A phenylalanine on a helix was the landmark of this site, flanked by a glutamate and a histidine, with aspartate-rich loops forming another part of the surface. The target was a Cof-subfamily hydrolase from Paenibacillus, in subfamily IIB of the haloacid dehalogenase superfamily.

Target sequence: MKYKLIALDVDGTLLNDDHSLSPENKKTVAEVTRQGARVVLCTGRNPKNAIPIMQEMGLTGYVLADNGAVTVRVEDQEVIHQYPMDGRGLDPYIEYCRHRDIHFDVNTAFELYVDNVAHLTKEAHFMYEHLQLVPASLPAWGEFREPIVKFTVFSSAEMMDEAEREWSTWIQSFNIQRSGEFFIDLMHPEASKGNALKQLAKQLGIRQQDVLSIGNYYNDISMLSFAGLGIAMDNSPVEVKAAADAITGTNNENGVSEALIKYCLS

The binder was a 118-residue nanobody, numbered here sequentially and not by an antibody scheme.

Starting sequence: QWQLVESGGGLVQAGGSLRLSCTASGFSISNLPLGWYRQTAGNEREWVAFILSGLSTIYADSVKGRFTISRDNAKNTVYLQMNSLKPEDTAVYYCAAIDYYRGGPTHWGQGTPVTVSS

Co-folded model of the target and the binder:
């Protein structure tokens, strides 16, 4: 097997838009694994929501979660690498949110904290129910047992537009990303899918040229550029396709299976 | 091809009722949150109601108690029952499939206009 490490994005890549894993993708992932490749997920999902997908594929190994902010071993849920944030650096953002009734959460690898669980809005309950996440109340910064890896805010599109504009004028201590109509994420400035994949490849003794990656969106460009072979899904923006070495079919048409057959199994 | 198609809009007098439908083709809505948005002339789209696959619902304050969102996964369809309509409910109504992992609405319908006359 030429490629020894295969990194797959999840949403918009491995999964159909209805969040199902196709039999064709599952079968082909199993085959490259049997031939000696390590298949890993490299995803914006947190570890709790990414690990079950590895389990559905019948795989052990690694998940590069939270857009590369944390890398977790599936078998024992050990954190292998992470990009810690300084909690005190978050204080201005928390004050901004409290003053405007903007909901926020603070994340470690496996735990989610909100300002006060007793005061969760119905919108926050709705979101955490969907994501199957259980928040706790935010402790003092010195009481965290694990590093902070992500800060997420969500509110109306108008409030997120204003926060995005305001925060762009501040001294940048974090990577600030508008992650959706209702969401902004803050992470360590070096956290990226590409940087996490580079770190894992180094730990495994795998050369960059022996890495294959498949993705579909702007947050995937770093891992597509890092890999020895970077493959964009056909459902990708033009800029993401331009950053890739090759293009495969869409996520709804088994594009992952198509790519793995062409570049790994033929 | 993935599509959402709204229907059921039209002209109705204030105090009246209307039921909107949105049917998906090319994908299953069973595991997706769904929502209704609306847009008045010169303004951005605003959310109206969302429903989870587990049937939990949430409503904008302006419609709470008057509108009801529901889904029929077997028909691949989401509904918005609009009661006690007011002239300020006049808008083009859109359904959307929501993907929290990709940051919000990923698929939109083309819209169905609703006009509430005084």
């Amino acid at each position: 097997m030429k490629y020894k490490l295969i990194a797959l994005d999840v949403d918009g890549t491995l999964l159909n838009d209805d969040h199902s894993l196709s039999p064709e993708n599952k079968k082909t992932v199993a085959e490259v694994t049997r031939q000696g490749a390590r298949v890993v997920l490299c995803t914006g999902r947190n570890p709790k929501n990414a690990i079950p997908i590895m389990q559905e594929m019948g795989l052990t190994g690694y998940v590069l979660a939270d857009n590369g902010a944390v890398t977790v071993r599936v078998e024992d849920q050990e954190v292998i690498h992470q990009y810690p944030m300084d909690g005190r650096g978050l204080d201005p953002y928390i004050e901004y949110c409290r003053h405007r009734d903007i909901h926020f959460d603070v994340n470690t690898a496996f735990e989610l904290y909100v300002d006060n669980v007793a005061h969760l809005t119905k919108e926050a309950h709705f979101m955490y129910e969907h994501l199957q996440l259980v928040p706790a109340s935010l402790p003092a910064w010195g009481e965290f047992r694990e590093p902070i890896v992500k800060f997420t805010v969500f509110s109306s599109a108008e409030m997120m537009d204003e926060a995005e504009r305001e925060w762009s004028t501040w001294i940048q201590s974090f990577n600030i990303q508008r992650s959706g109509e209702f969401f902004i994420d803050l992470m360590h400035p070096e956290a990226s899918k590409g940087n996490a994949l580079k770190q894992l490849a180094k730990q495994l003794g795998i050369r960059q040229q022996d890495v294959l990656s498949i993705g579909n969106y702007y947050n995937d460009i770093s891992m597509l550029s890092f890999a020895g072979l970077g493959i964009a899904m056909d459902n990708s923006p033009v800029e993401v396709k331009a950053a890739a070495d090759a293009i495969t079919g869409t996520n709804n048409e088994n594009g992952v299976s198509e790519a793995l057959i062409k570049y790994c199994l033929s | 091809q993935w599509q959402l198609v709204e229907s059921g809009g039209g002209l109705v007098q204030a105090g009246g009722s209307l039921r909107l439908s949105c049917t998906a083709s090319g994908f299953s809505i069973s595991n997706l949150p769904l929502g209704w948005y609306r847009q008045t002339a010169g303004n951005e789209r605003e959310w109206v109601a969302f429903i989870l696959s587990g049937l939990s619902t949430i409503y904008a304050d302006s419609v709470k108690g008057r509108f009801t969102i529901s889904r029929d996964n077997a028909k691949n369809t989401v509904y918005l029952q609009m009661n006690s309509l007011k002239p300020e409910d006049t808008a083009v109504y859109y359904c959307a499939a929501i993907d929290y992992y990709r940051g919000g609405p990923t698929h939109w319908g083309q819209g169905t206009p609703v006009t509430v006359s005084s």

All structures were modelled and all binding effects were predicted from those models, with nothing measured. Each step edited the baseline, meaning the best design up to that point.

## Step 1: P33A and Y100L

The sequence containing P33A and Y100L was predicted to bind more tightly and became the baseline. In CDR3, L100 kept the tyrosine's contacts with target M127, H130 and F183 and added L131, suggesting that leucine fitted this largely hydrophobic patch well. In CDR1, A33 only grazed target H130, where proline had rested against it. The edits were not separated here.

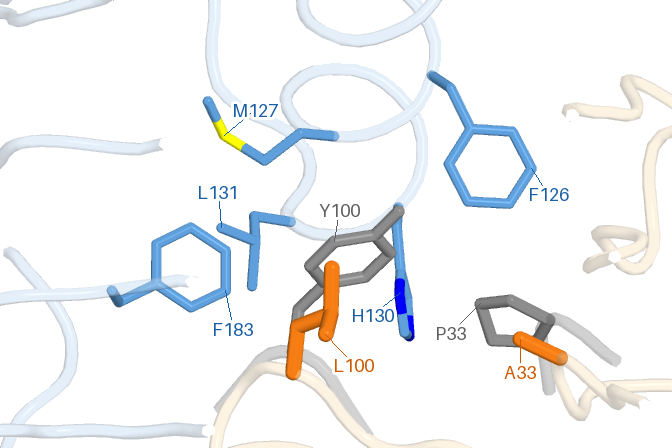
Y100L and P33A near target F126, M127, H130, L131 and F183, with old side chains gray, new ones orange and target residues blue. These views use one predicted model apiece and draw its polar contacts as dashes; a bond that most other predictions lack is treated as absent in the text.

## Step 2: R102T

Predicted affinity with R102T showed a steep decline from the baseline. The CDR3 arginine had lain against target D11 and G12 and formed a salt bridge with D17. Threonine kept only the D11 contact, probably because a short, neutral side chain could neither span this acidic loop nor pair with its charge.

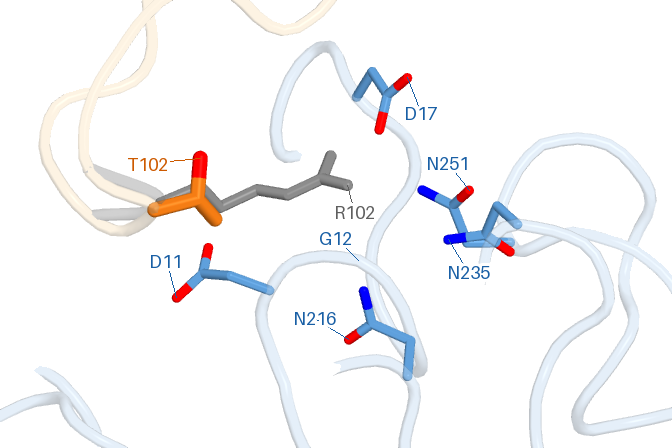
R102T beside target D11, G12 and D17.

## Step 3: L52N, R102S and G103H

Together, L52N, R102S and G103H appeared beneficial to modelled binding and were carried forward. In CDR2, N52 stayed against target F126 and H130 while adding hydrogen bonds that leucine could not offer, to E129 and the F126 backbone. Neighbouring binder S53 gained hydrogen bonds to target H130, and H103 in CDR3 reached target S179 and Y217. These gains presumably outweighed the salt bridge lost with R102S.

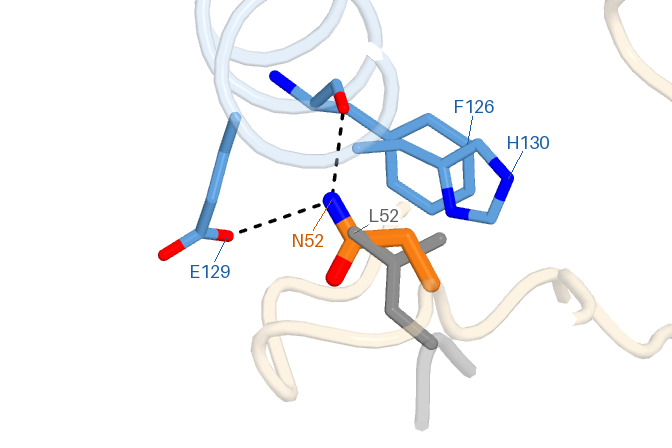
L52N beside target F126, E129 and H130.

## Step 4: L32H and L100D

Against the baseline, L32H with L100D was computed to be far worse. The variant had no reliable placement on the target, so its contacts were unknown. L32 in CDR1 had touched target D18 and H19, and L100 had met target F126, M127 and H130. Burying a carboxylate in the latter patch was a plausible cost, though L32H may have contributed.

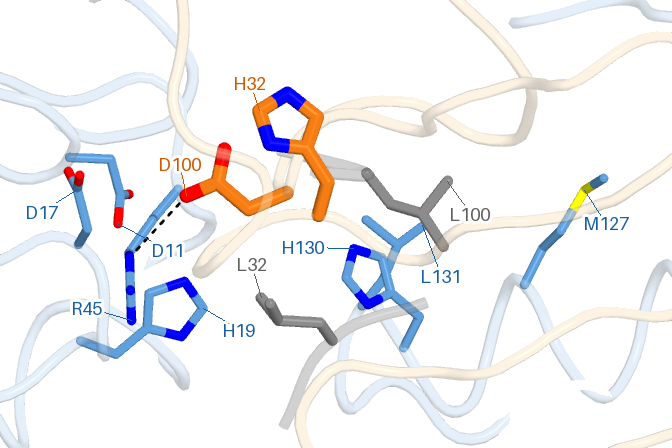
L100D and L32H with target residues including H19, M127, H130 and L131.

## Step 5: S102R

The predicted affinity of the S102R variant came out ahead of the baseline, and the edit was kept. Serine had scarcely reached target D11, whereas the restored arginine lay against it and recovered the salt bridge to D17. This implied that step 3 had succeeded despite R102S, through one or both of its other edits.

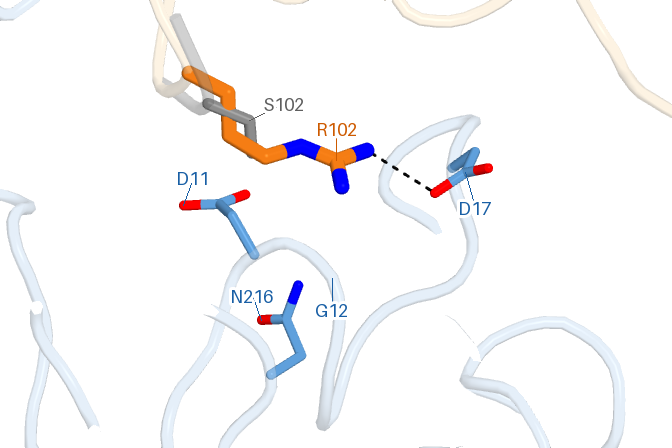
S102R beside target D11, G12, D17 and N216.

## Step 6: L100T

With L100T, the nanobody was expected to bind much more loosely. Threonine still touched target M127 and H130 but no longer F126, and binder H103 lost its hydrogen bonds to target S179. The smaller, more polar side chain probably underfilled the patch and may have shifted the adjoining stretch of CDR3.

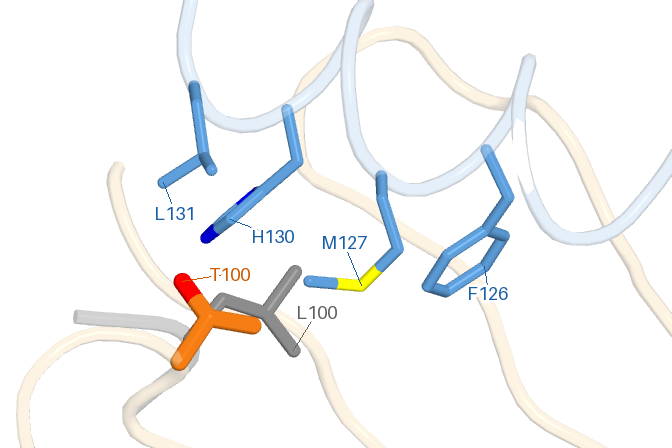
L100T among target F126, M127, H130 and L131.

## Step 7: S30I, H103G and P105K

S30I, H103G and P105K brought a large decline in predicted affinity. Glycine gave up the histidine's hydrogen bonds to target S179 and its contact with F183, making a backbone hydrogen bond to E181 instead. Binder position 30 had no steady contact either way, and K105 only brushed target D17. Removing the histidine seemed the likeliest cause, but it was not tested alone.

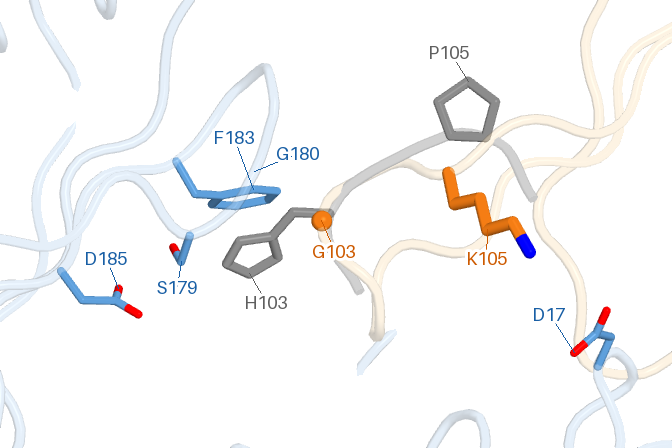
H103G and P105K with target D17, S179, G180, F183 and D185.

## Step 8: S28K, S56R and R102L

The combination of S28K, S56R and R102L appeared detrimental to modelled binding. K28 preserved a backbone hydrogen bond to target D18, and R56 in CDR2 turned a hydrogen bond with target E129 into a salt bridge. L102, however, lost the bridge to target D17, and the new charge pair apparently did not compensate.

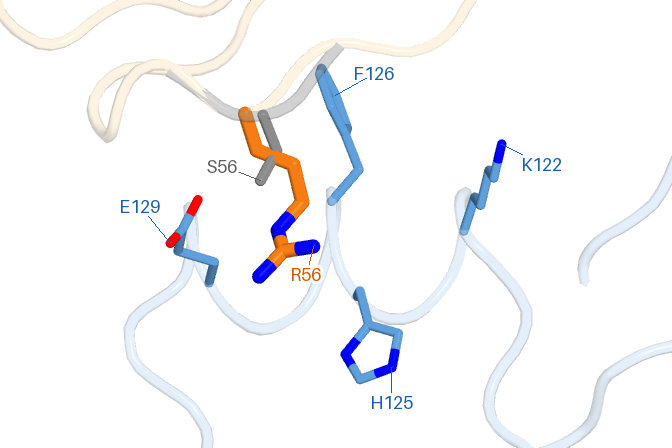
S56R beside target K122, H125, F126 and E129.

## Step 9: N52M and L100S

Compared with the baseline, N52M with L100S was predicted to be far worse, and no dependable binding arrangement emerged. Methionine lacked the amide that had hydrogen-bonded to target E129 and the F126 backbone, while serine offered little of leucine's nonpolar surface. Either loss could have been responsible.

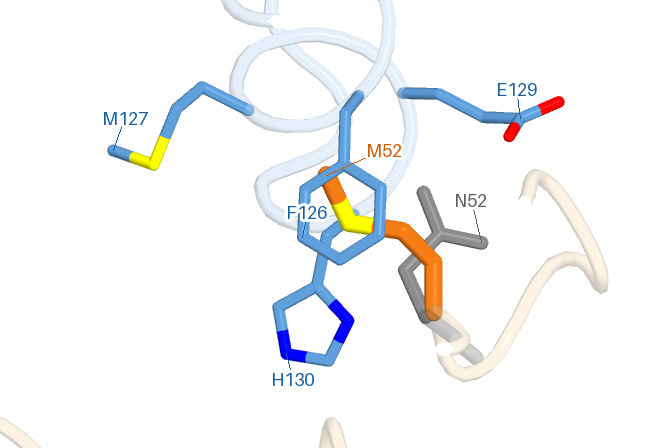
N52M, laid onto the earlier design's pose, near target F126, M127, E129 and H130.

## Step 10: L100Y

Set against the baseline, the computed affinity of L100Y came out behind. Tyrosine kept the leucine's contacts and added target L131 and F183, but binder H103 lost a hydrogen bond to target S179. The larger ring may have crowded its surroundings. Touching more residues had not helped, and this isolated reversal supported leucine at position 100.

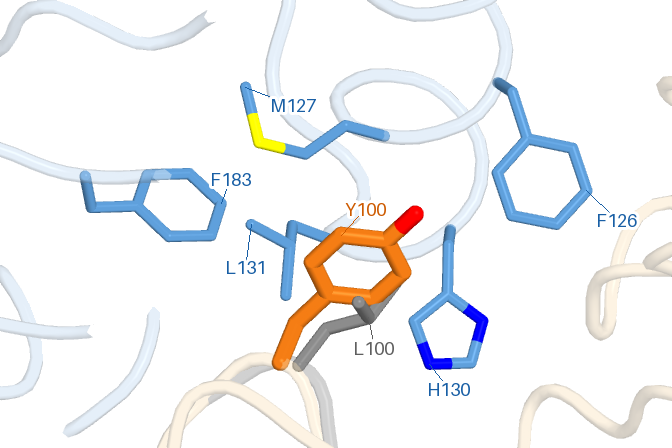
L100Y among target F126, M127, H130, L131 and F183.

## Step 11: I51Y

The sequence containing I51Y was predicted to bind far more loosely and could not be placed with confidence. I51 had made only glancing contact with target F126, so the contacts did not explain the result. A bulky ring here may have disturbed the nanobody's own packing beneath CDR2.

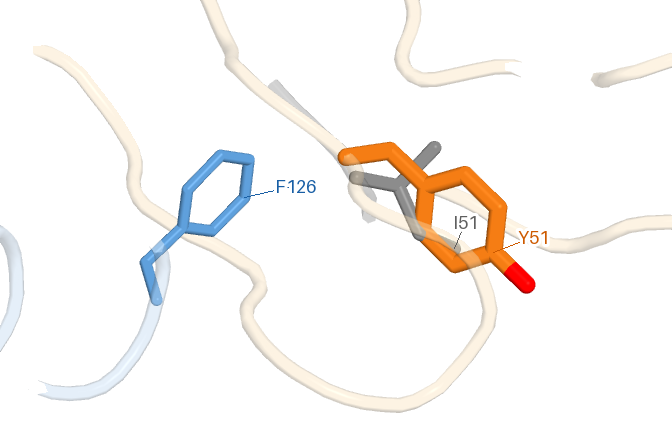
I51Y, laid onto the earlier design's pose, near target F126.

## Step 12: L32M and S53R

Modelled affinity with L32M and S53R declined sharply from the baseline. R53 still hydrogen-bonded to target H130 and also reached Q132. M32, though, lost the leucine's contacts with target D18 and H19, and binder framework residue W2 came away from target N16, D18 and N252. Loosening this side of the interface probably cost more than the arginine added.

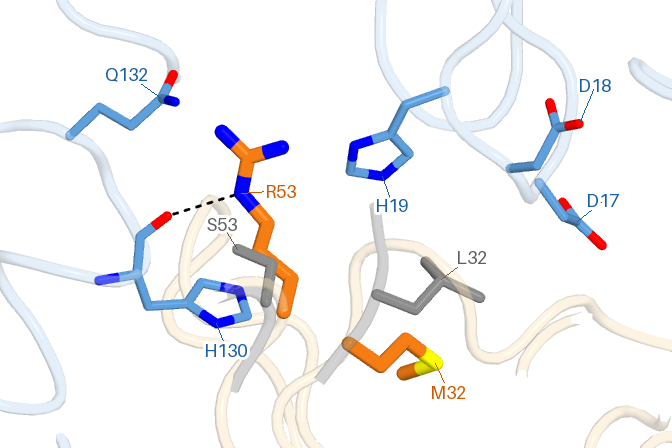
S53R and L32M with target D17, D18, H19, H130 and Q132.

## Step 13: I51V, S53Y and R102K

I51V, S53Y and R102K together appeared harmful to predicted binding. V51 remained marginal to the interface, while Y53 hydrogen-bonded to the target backbone at E129 and H130. K102 kept the salt bridge to target D17 but lost contact with D11. This hinted that arginine supplied shape as well as charge, although the accompanying edits left that uncertain.

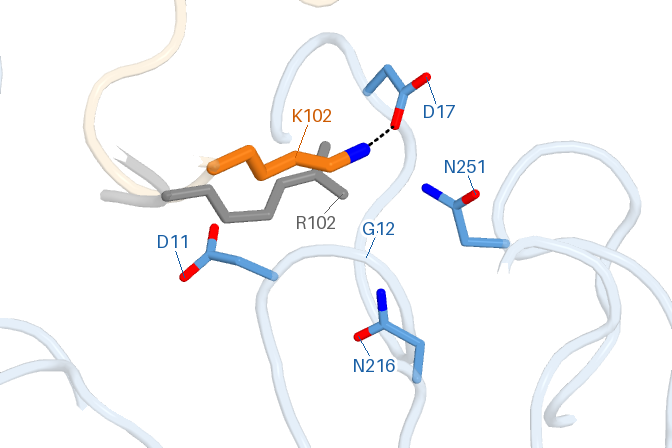
R102K beside target D11, G12 and D17.

## Step 14: Y101M and H103R

Against the baseline, Y101M with H103R was computed to be about equivalent, and the pair was not adopted. M101 kept the tyrosine's packing with target H19, R45, N49 and L131, but lost the D11 contact and the hydrogen bond to N49. R103 stayed against target S179 and F183 and gained a salt bridge to D185, while approaching the like charge of K150. Gains and losses may have cancelled.

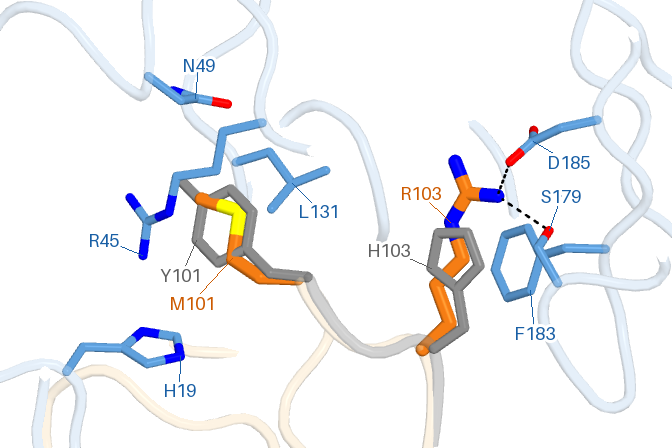
H103R and Y101M with target H19, R45, N49, L131, S179, F183 and D185.

## Step 15: S53N, I58Y and R102Q

The predicted affinity of the S53N, I58Y and R102Q variant came out far behind. Y58 added contact with target H125 and a hydrogen bond to E129. However, N53 lost the serine's hydrogen bonds to target H130, binder N52 lost its bond to the target F126 backbone, and neutral Q102 formed no salt bridge with target D17. Weakening CDR2 and CDR3 at once could have explained the size of the drop.

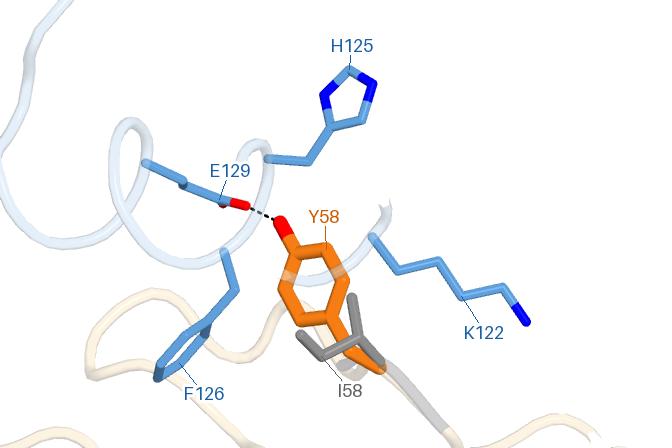
I58Y, with the old binder laid onto the new pose, near target K122, H125, F126 and E129.

## Step 16: F27R, N52Y and H103L

The sequence carrying F27R, N52Y and H103L was expected to bind much more loosely, with no trustworthy model of the complex. In the baseline, F27 had rested on target D18, N52 had hydrogen-bonded to the target helix, and H103 to target S179. All these anchors changed together, so no single edit could be blamed.

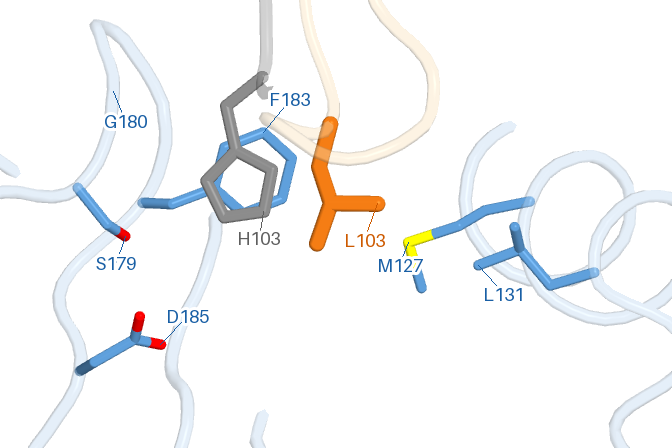
H103L with target residues including S179, G180, F183 and D185.

## Step 17: N52Q

N52Q produced a large decline in predicted affinity. Glutamine kept a hydrogen bond to target E129, but bonded to the backbone of H130 instead of F126. Binder S53 lost its hydrogen bonds to target H130, and binder F27 left target D18. Since the amide was retained, the extra methylene probably put it out of register with the helix.

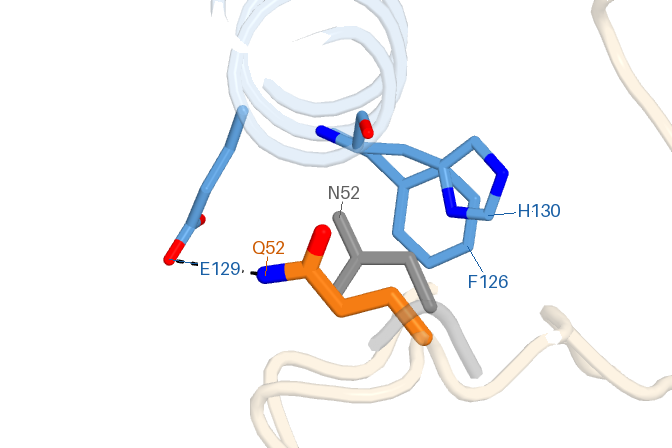
N52Q beside target F126, E129 and H130.

## What the predictions favored

The best design was the baseline from step 5, carrying P33A, L52N, Y100L and G103H. It was predicted to bind far better than the start, with a confidently modelled interface.

Final sequence: QWQLVESGGGLVQAGGSLRLSCTASGFSISNLALGWYRQTAGNEREWVAFINSGLSTIYADSVKGRFTISRDNAKNTVYLQMNSLKPEDTAVYYCAAIDLYRHGPTHWGQGTPVTVSS

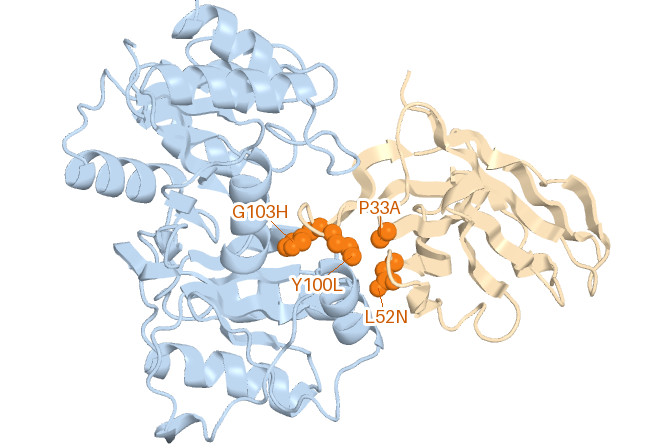
The whole final complex, with the target pale blue, the binder pale orange and side chains that differ from the start as orange spheres.

Along the target helix bearing F126, the predictions favored nonpolar packing from binder F50 and I58, with short polar side chains at N52, S53 and S56 for hydrogen bonding. Binder position 100 did best with leucine, a medium-sized hydrophobe, against target F126, M127 and H130. At the target's acidic loop, they favored arginine at binder position 102, which both touched target D11 and paired with D17. Single edits directly supported the choices at 52, 100 and 102.

Evidence from combined edits favored a hydrogen-bonding side chain at binder position 103, facing target S179, and a sizeable one with nonpolar surface at 101. Histidine and tyrosine served, with arginine and methionine roughly matching them as a pair. It also favored keeping binder W2 and L32 against the target loop around D18.

The predictions disfavored small polar or acidic residues at binder position 100, and less severely tyrosine. They also went against longer side chains at 52, a bulky ring at 51, and giving up R102 in exchange for new contacts elsewhere.